User: What chemical problem does this site on the DUF6907 domain-containing protein from Streptomyces pose for a 64-residue minibinder?

Target: MSTLLPSPVSVSASSVTAGVAPRLVPASIGRPGNVQTVWIQCPSWCHVDHAEVREVAVEDITHYGPGGGLQVPDMGDDSTAVHEWYVNLTADPASSDPRMRAAHLVVADGASANDAHLTDEQAEELADELERMAADVRAALAVCRAANAVSPLKVARA

Starting binder: DLFEDILEIFKLVFRAYGRLDFNAFKRKVLREFPDEMTDEEIEEVFERIRREYYYYFRDRRFFR

Predicted starting complex, target first:
Amino acid sequence: MSTLLPSPVSVSASSVTAGVAPRLVPASIGRPGNVQTVWIQCPSWCHVDHAEVREVAVEDITHYGPGGGLQVPDMGDDSTAVHEWYVNLTADPASSDPRMRAAHLVVADGASANDAHLTDEQAEELADELERMAADVRAALAVCRAANAVSPLKVARA
Amino acid sequence: DLFEDILEIFKLVFRAYGRLDFNAFKRKVLREFPDEMTDEEIEEVFERIRREYYYYFRDRRFFR
């Protein structure tokens, strides 16, 4: 009891989470009319159905997982986003860079090739900056609302 | 037709990855239709679909 840990190789119910162990899953590889099923290691956090999302080459397989996104509409037309921004967990198993093969966060606007792949330290800094930005937006909104409010002093002088 | 095929690729990539992903979309278009579109045309059609189908993606589950 003192220092006995659960077995490090145990996948008992107490240690099992969907995000811990990779699994062997089918992937569809090839061109239409010549598709083969290949079994690949897929992290439990990946929600890509690799059998459905057919890639031409196994090197094209990418893992995508949890994250968040925002879309910013314009007051003139709230049916479209003016700005988009996404952060999610990813891994590229065919990359020559071990940091890209490992699980890490990627930041993307979704509309361009300008993805940013972050170290854990950079991702922590991003989370801090996003919290700061949220506070700044709320503070600016408070000023905006005060400016638009009819004050009793303004009403009294009219 | 080609636009409908491209639209289906866009929807597939969005559903598979849970977000808009131009790089994945472009790679898949180039692999499926290697001599049909220039890089500039791929960028233009992606932006067109993103604008015209925003409501489809705005209320869909992202990263859930």

Expert: The site mixes acidic side chains and a few arginines with tyrosines and stretches rich in glycine and alanine, where backbone lies exposed. A binder has to reconcile charge, shape and hydrogen bonding across all of them. Every structure and binding verdict here comes from computation, not measurement.

User: Each candidate carries swaps in the binder and is compared with the parent, the best design so far. Loop residue Arg19 rests on target Tyr86 and hydrogen-bonds to Asn88. True or false: arginine 19 to serine would outperform the parent.

Expert: False, it is predicted to underperform. No reliable pose emerges. Serine is probably too short to lie along the ring and reach Asn88.

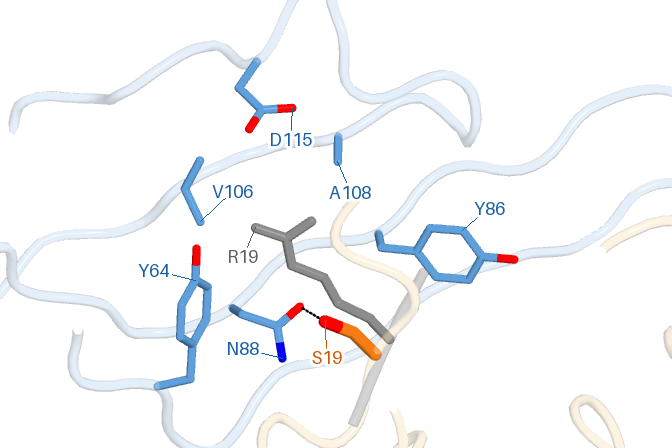
Arginine 19 to serine near target Tyr86 and Asn88, with the old side chain gray, the new one orange and target residues blue. Here and below, any dashes link polar atoms that lie close in one sampled model; the text goes by what most predictions agree on, which may be fewer bonds.

User: Ala16, in the first helix, touches target Val53. Is alanine 16 to tyrosine worth synthesizing for tighter binding?

Expert: No, it is expected to bind worse. The model cannot place it with confidence; a space that suits a methyl group may not admit a ring.

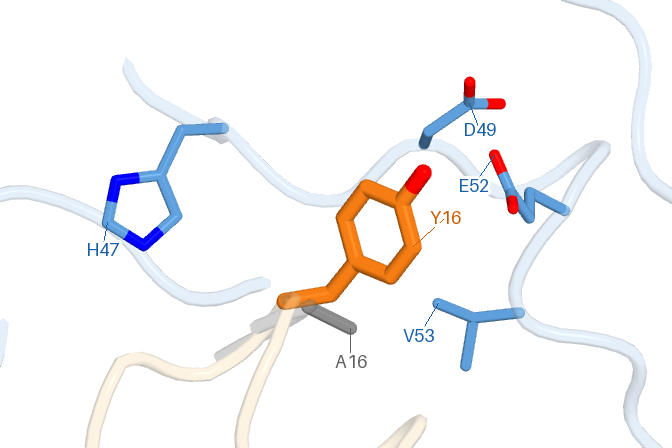
Alanine 16 to tyrosine near target His47, Glu52 and Val53.

User: Next come tyrosine 17 to proline, arginine 19 to alanine and glutamate 32 to serine. Tyr17 contacts target Val48 and Tyr64 and hydrogen-bonds to Glu55, Arg19 holds Tyr86 and Asn88, and Glu32 pairs with Arg54. How does the bound state respond?

Expert: It is predicted to be destabilised, with no dependable pose. Proline can disrupt a helix and the other swaps remove long polar side chains, but their effects cannot be separated.

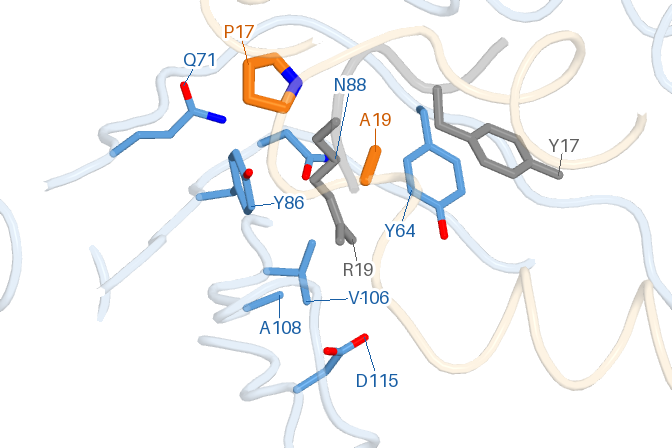
Tyrosine 17 to proline and arginine 19 to alanine, laid onto the parent's pose near target Tyr64, Tyr86 and Asn88.

User: In the second helix, Arg27 forms a salt bridge with target Glu55 and leans on Asp60. Is arginine 27 to glutamate bad news?

Expert: Yes, predicted binding suffers, and the placement becomes uncertain. An acid facing these acids likely turns attraction into repulsion.

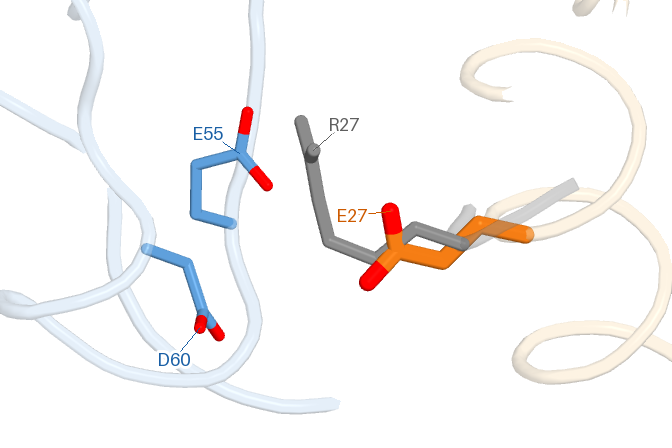
Arginine 27 to glutamate near target Glu55 and Asp60.

User: Back to Tyr17, which touches target Val48, Tyr64 and Glu55. True or false: tyrosine 17 to alanine strengthens binding.

Expert: True, predicted binding improves greatly, and this becomes the parent. Ala17 keeps only the Tyr64 contact, but binder Arg15 now meets target Val53, while Ala16 reaches Val48 and makes a backbone hydrogen bond with His47. Removing the ring seems to let the helix settle closer.

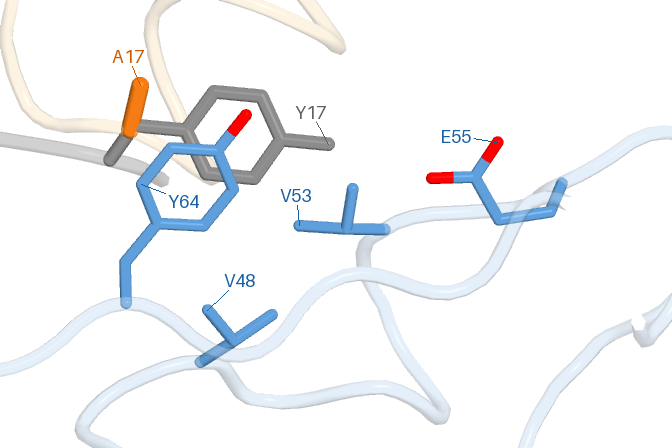
Tyrosine 17 to alanine near target Val48, Glu55 and Tyr64.

User: Phe22, in the second helix, lies against target Ala111 and Ser112 and bonds backbone to backbone with Gly110. True or false: phenylalanine 22 to tyrosine would beat the parent.

Expert: False, they are predicted to roughly tie, so the parent stays. Tyrosine keeps those contacts, and its hydroxyl apparently adds little. Elsewhere, binder Arg50 loses its salt bridge to target Glu84.

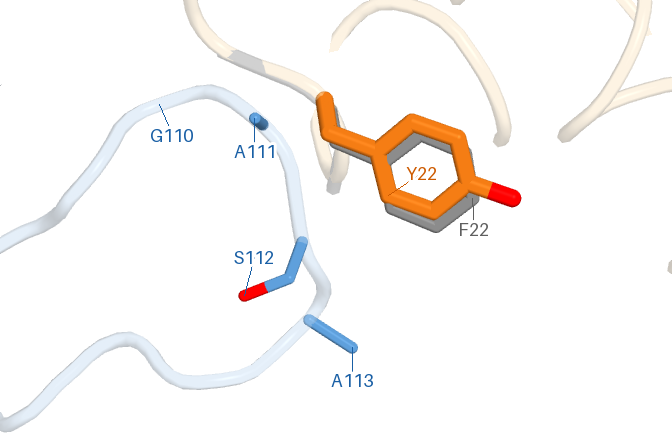
Phenylalanine 22 to tyrosine beside target Gly110, Ala111 and Ser112.

User: Arg58, in the third helix, has no consistent partner. Is arginine 58 to tryptophan worth making?

Expert: Probably not; computed binding looks unchanged. Tryptophan settles against target Gln71, but a large ring may gain little from a polar neighbour.

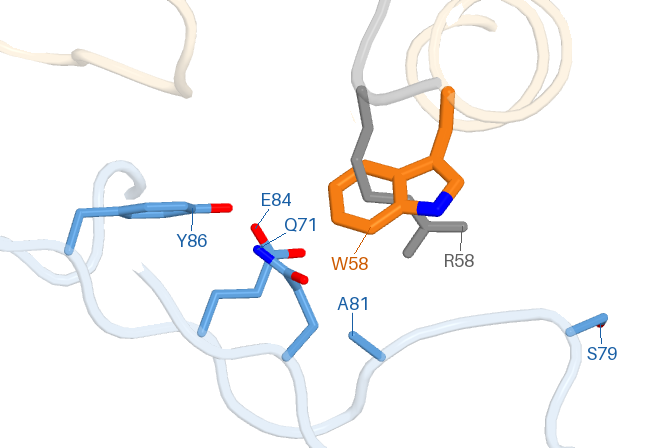
Arginine 58 to tryptophan near target Gln71, Ser79 and Tyr86.

User: Consider arginine 31 to threonine, glutamate 32 to tyrosine and arginine 50 to glycine. Binder Arg31 pairs with target Glu59 and Asp60, touches Val56 and makes a backbone hydrogen bond with the target's own Arg31. Glu32 pairs with target Arg54 and touches Val56, and Arg50 pairs with Glu84. What happens to the bound state?

Expert: It is strongly destabilised in the prediction, with no trustworthy pose. Stripping out these charge pairs is a plausible cause, though no single swap can be blamed.

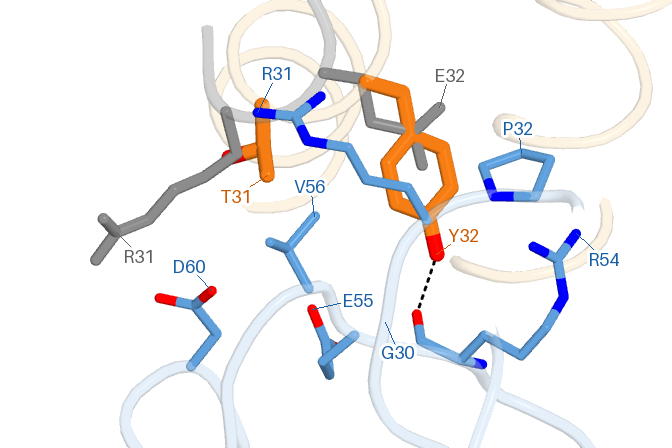
Arginine 31 to threonine and glutamate 32 to tyrosine near target Arg54, Val56 and Asp60.

User: Now alanine 17 to valine, lysine 28 to glutamate and phenylalanine 46 to tyrosine. Ala17 touches target Tyr64, Lys28 bonds to the Arg54 backbone and pairs with Glu55, and Phe46 touches Ala111. Bad news?

Expert: Yes, predicted binding suffers badly, and no convincing complex forms. Glu28 could repel target Glu55, and branched valine could crowd the helix, but neither is tested alone.

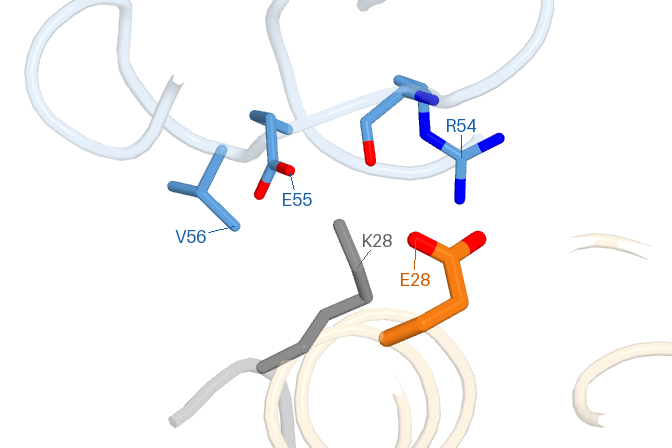
Lysine 28 to glutamate near target Arg54, Glu55 and Val56.

User: Phe62, in the binder's tail, has no lasting contact in this parent. True or false: phenylalanine 62 to arginine strengthens binding.

Expert: True, predicted binding improves, making this the parent. Arg62 lies against target His47 and hydrogen-bonds to it. Binder Glu32, Tyr54 and Tyr55 gain hydrogen bonds to target Arg31, Ala81 and Ser79 respectively, although Arg50 lets go of Glu84. A long polar side chain seems to give the tail a foothold.

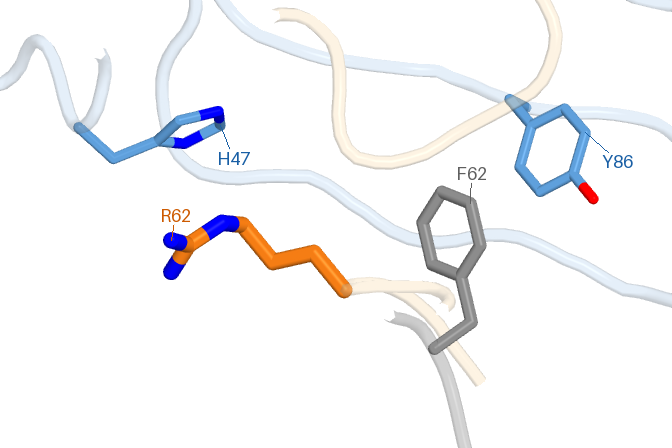
Phenylalanine 62 to arginine near target His47 and Tyr86.

User: Take leucine 12 to arginine, aspartate 21 to asparagine and arginine 64 to leucine. Leu12 grazes target Glu52, Val53 and Arg54, Asp21 hydrogen-bonds to Tyr64 close to Asp115, and Arg64 brushes Gly69 and Gln71. True or false: this would outperform the parent.

Expert: False, it is predicted to fall far short. Asn21 keeps the Tyr64 bond, Leu64 finds no steady partner, and Arg12 bonds to the backbone of target Arg54, bringing like charges together. Binder Lys28 loses its bond to that backbone, and Phe22 and Asn23 lose contacts with Ala113. Repulsion may contribute, but the swaps are confounded.

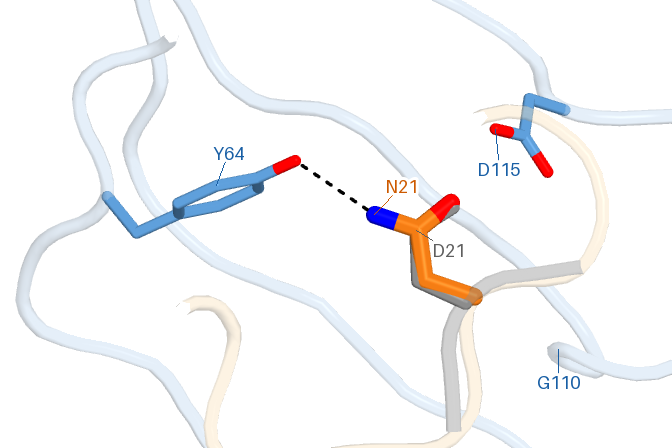
Aspartate 21 to asparagine near target Tyr64, Gly110 and Asp115.

User: Glu32 pairs with target Arg54, touches Val56 and makes a backbone hydrogen bond with target Arg31. Is glutamate 32 to asparagine worth synthesizing?

Expert: Probably not; predicted binding is about the same. Asn32 retains only a hydrogen bond to Arg54, suggesting that a neutral polar partner suffices here.

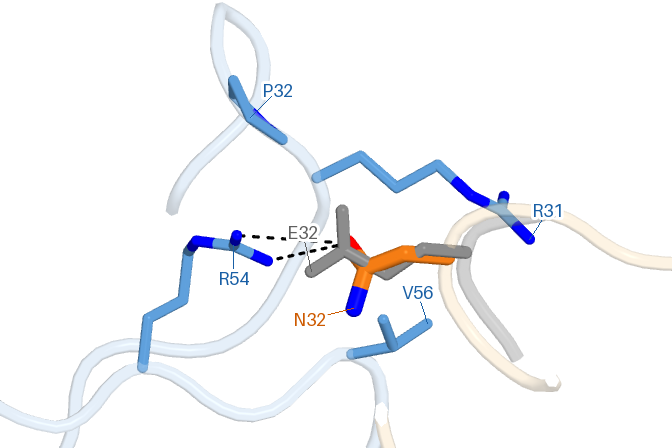
Glutamate 32 to asparagine near target Arg31, Arg54 and Val56.

User: Asn23, in the second helix, sits against target Ala113 and hydrogen-bonds to its backbone and to Asp115. How does asparagine 23 to tryptophan affect the bound state?

Expert: The model has it destabilised. Tryptophan still touches Ala113 but makes neither hydrogen bond, so the small amide's polar fit probably matters more than bulk.

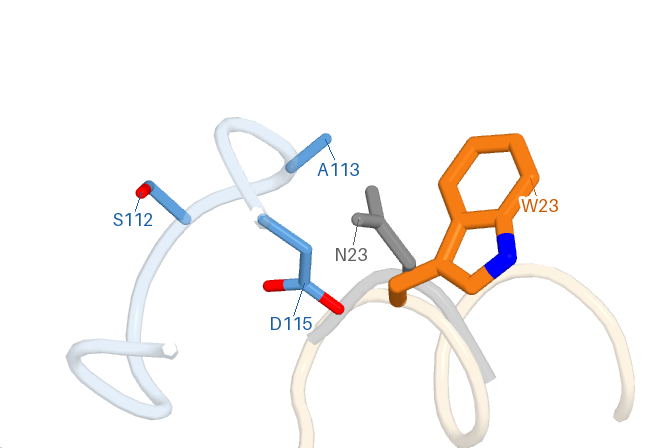
Asparagine 23 to tryptophan near target Ser112, Ala113 and Asp115.

User: Loop residue Asp21 bonds to target Tyr64 while sitting near the like-charged Asp115. Is aspartate 21 to threonine bad news?

Expert: Yes, predicted binding drops sharply. Threonine only skims target Ala108 and Asp115, and the Tyr64 bond disappears. Binder Leu20 also leaves Gly110, and Asn23 loses its bond to Ala113. Aspartate likely positions this loop, a benefit that outweighs the nearby charge.

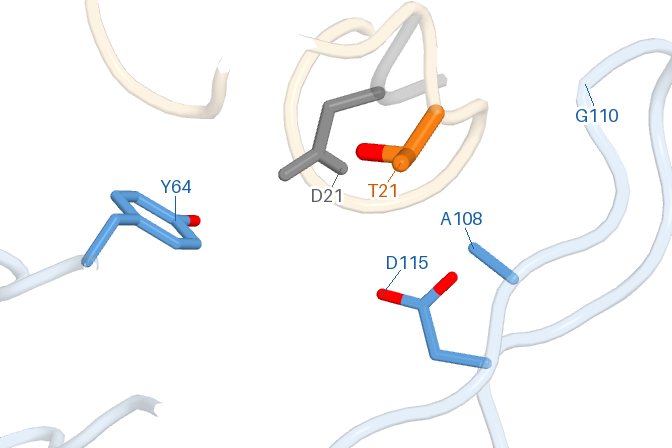
Aspartate 21 to threonine near target Tyr64, Ala108 and Asp115.

User: Phe22 now covers target Ala111, Ser112 and Ala113 and keeps its backbone bond to Gly110. True or false: phenylalanine 22 to glutamine strengthens binding.

Expert: False; predicted binding gets weaker. Glutamine touches Ser112 and Ala113 but loses Ala111 and the Gly110 bond. A flat ring may help hold the backbones together.

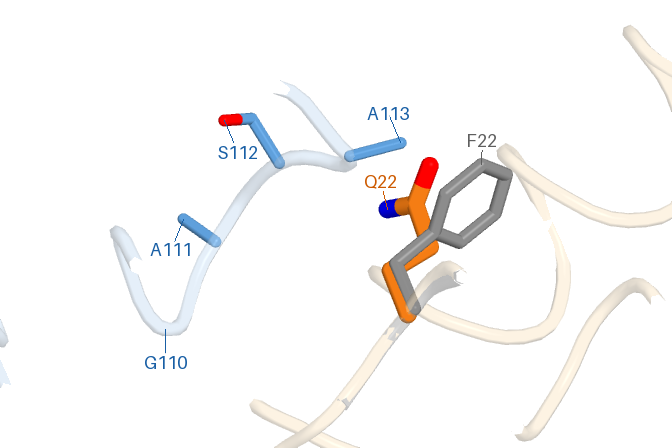
Phenylalanine 22 to glutamine beside target Gly110, Ala111, Ser112 and Ala113.

User: From those same contacts, true or false: phenylalanine 22 to tyrosine would outperform the present parent.

Expert: False, a near tie is predicted again. Tyrosine preserves the Gly110 bond and all the packing, supporting the idea that the ring is what counts.

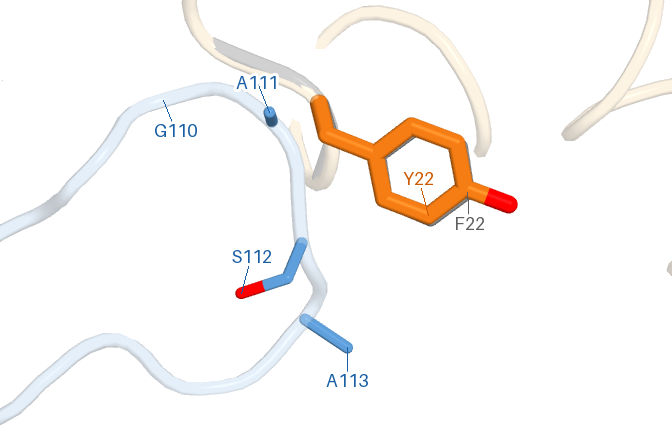
Phenylalanine 22 to tyrosine alongside target Gly110 through Ala113.

User: Next are leucine 12 to glutamine, tyrosine 53 to histidine and phenylalanine 63 to tyrosine. Leu12 grazes target Glu52, Val53 and Arg54, Tyr53 has no stable contact, and Phe63 lies against Gly67, Gly68, Tyr86 and Asn88. Worth synthesizing?

Expert: Yes, likely worth it: predicted binding improves, and all three swaps carry forward. Gln12 stays peripheral and His53 remains unpartnered. Tyr63 keeps the ring's contacts and adds a hydrogen bond to the backbone of target Gly65. That is a plausible source of the gain, though no candidate isolates it.

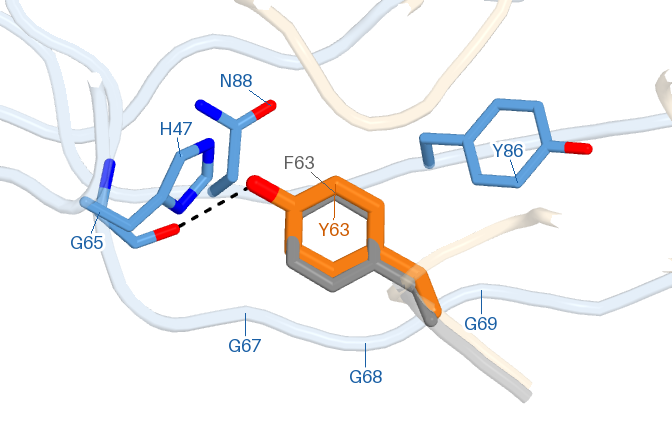
Phenylalanine 63 to tyrosine near target Gly65, Gly67, Gly68, Tyr86 and Asn88.

User: Arg19 still rests on target Tyr86 and bonds to Asn88. How would you characterise the bound state with arginine 19 to phenylalanine?

Expert: It is predicted to be heavily destabilised. The ring touches Tyr86 and Ala108 but cannot bond to Asn88, and binder Leu20 and Phe46 lose target Gly110 and Ala111. As with serine, arginine's combination of reach and hydrogen bonding appears to be missed.

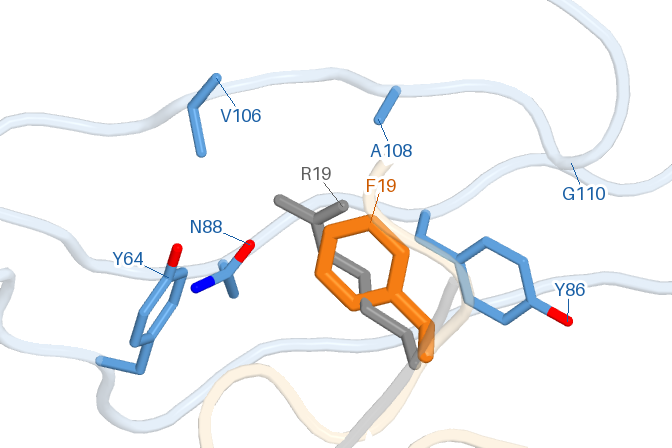
Arginine 19 to phenylalanine near target Tyr86, Asn88 and Ala108.

User: With Arg19 holding the same partners, is arginine 19 to tyrosine bad news?

Expert: Yes, predicted binding suffers, though less severely. Tyrosine contacts target Tyr86, Ala108 and Gly110, yet the Asn88 bond is again absent and binder Leu20 leaves Gly110. Extra packing apparently cannot replace arginine's polar tip.

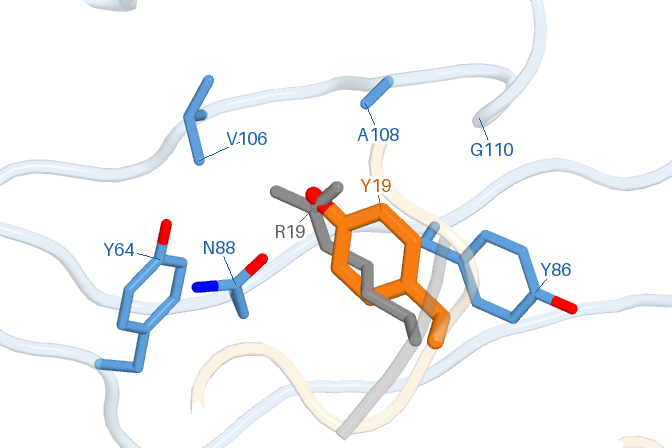
Arginine 19 to tyrosine near target Tyr86, Asn88, Ala108 and Gly110.

User: Which design is best overall?

Expert: The one combining tyrosine 17 to alanine, phenylalanine 62 to arginine, leucine 12 to glutamine, tyrosine 53 to histidine and phenylalanine 63 to tyrosine. It is predicted to bind far better than the start, with a confidently modelled interface.

Final binder: DLFEDILEIFKQVFRAAGRLDFNAFKRKVLREFPDEMTDEEIEEVFERIRREHYYYFRDRRRYR

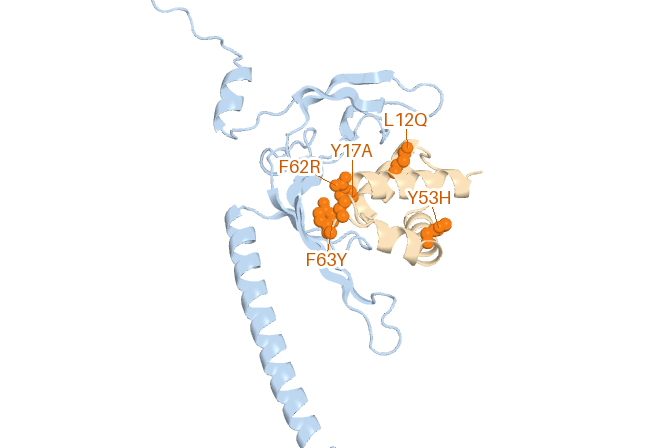
The final complex, with the target pale blue, the binder pale orange and side chains that differ from the start as orange spheres.

User: So what does this target want from a binder?

Expert: The predictions favor alanines at binder positions 16 and 17, where the first helix meets target Val48, Val53 and Tyr64. They favor Arg19 for target Tyr86 and Asn88, Asp21 for Tyr64, phenylalanine or tyrosine at 22 over Ala111 to Ala113, and Asn23 for Ala113 and Asp115.

Facing the target's acidic stretch from Glu55 to Asp60, they favor a basic second helix, with the clearest evidence at Arg27; Lys28 and binder Arg31 change only alongside other swaps. Position 32 accepts glutamate or asparagine opposite target Arg54. In the tail, they favor Arg62 against target His47 and, less certainly, Tyr63 reaching Gly65.

They count against bulky rings at 16 and 17, an acid at 27, glutamine at 22, and swaps that give up the hydrogen bonds at 19, 21 or 23, even when a larger ring takes their place.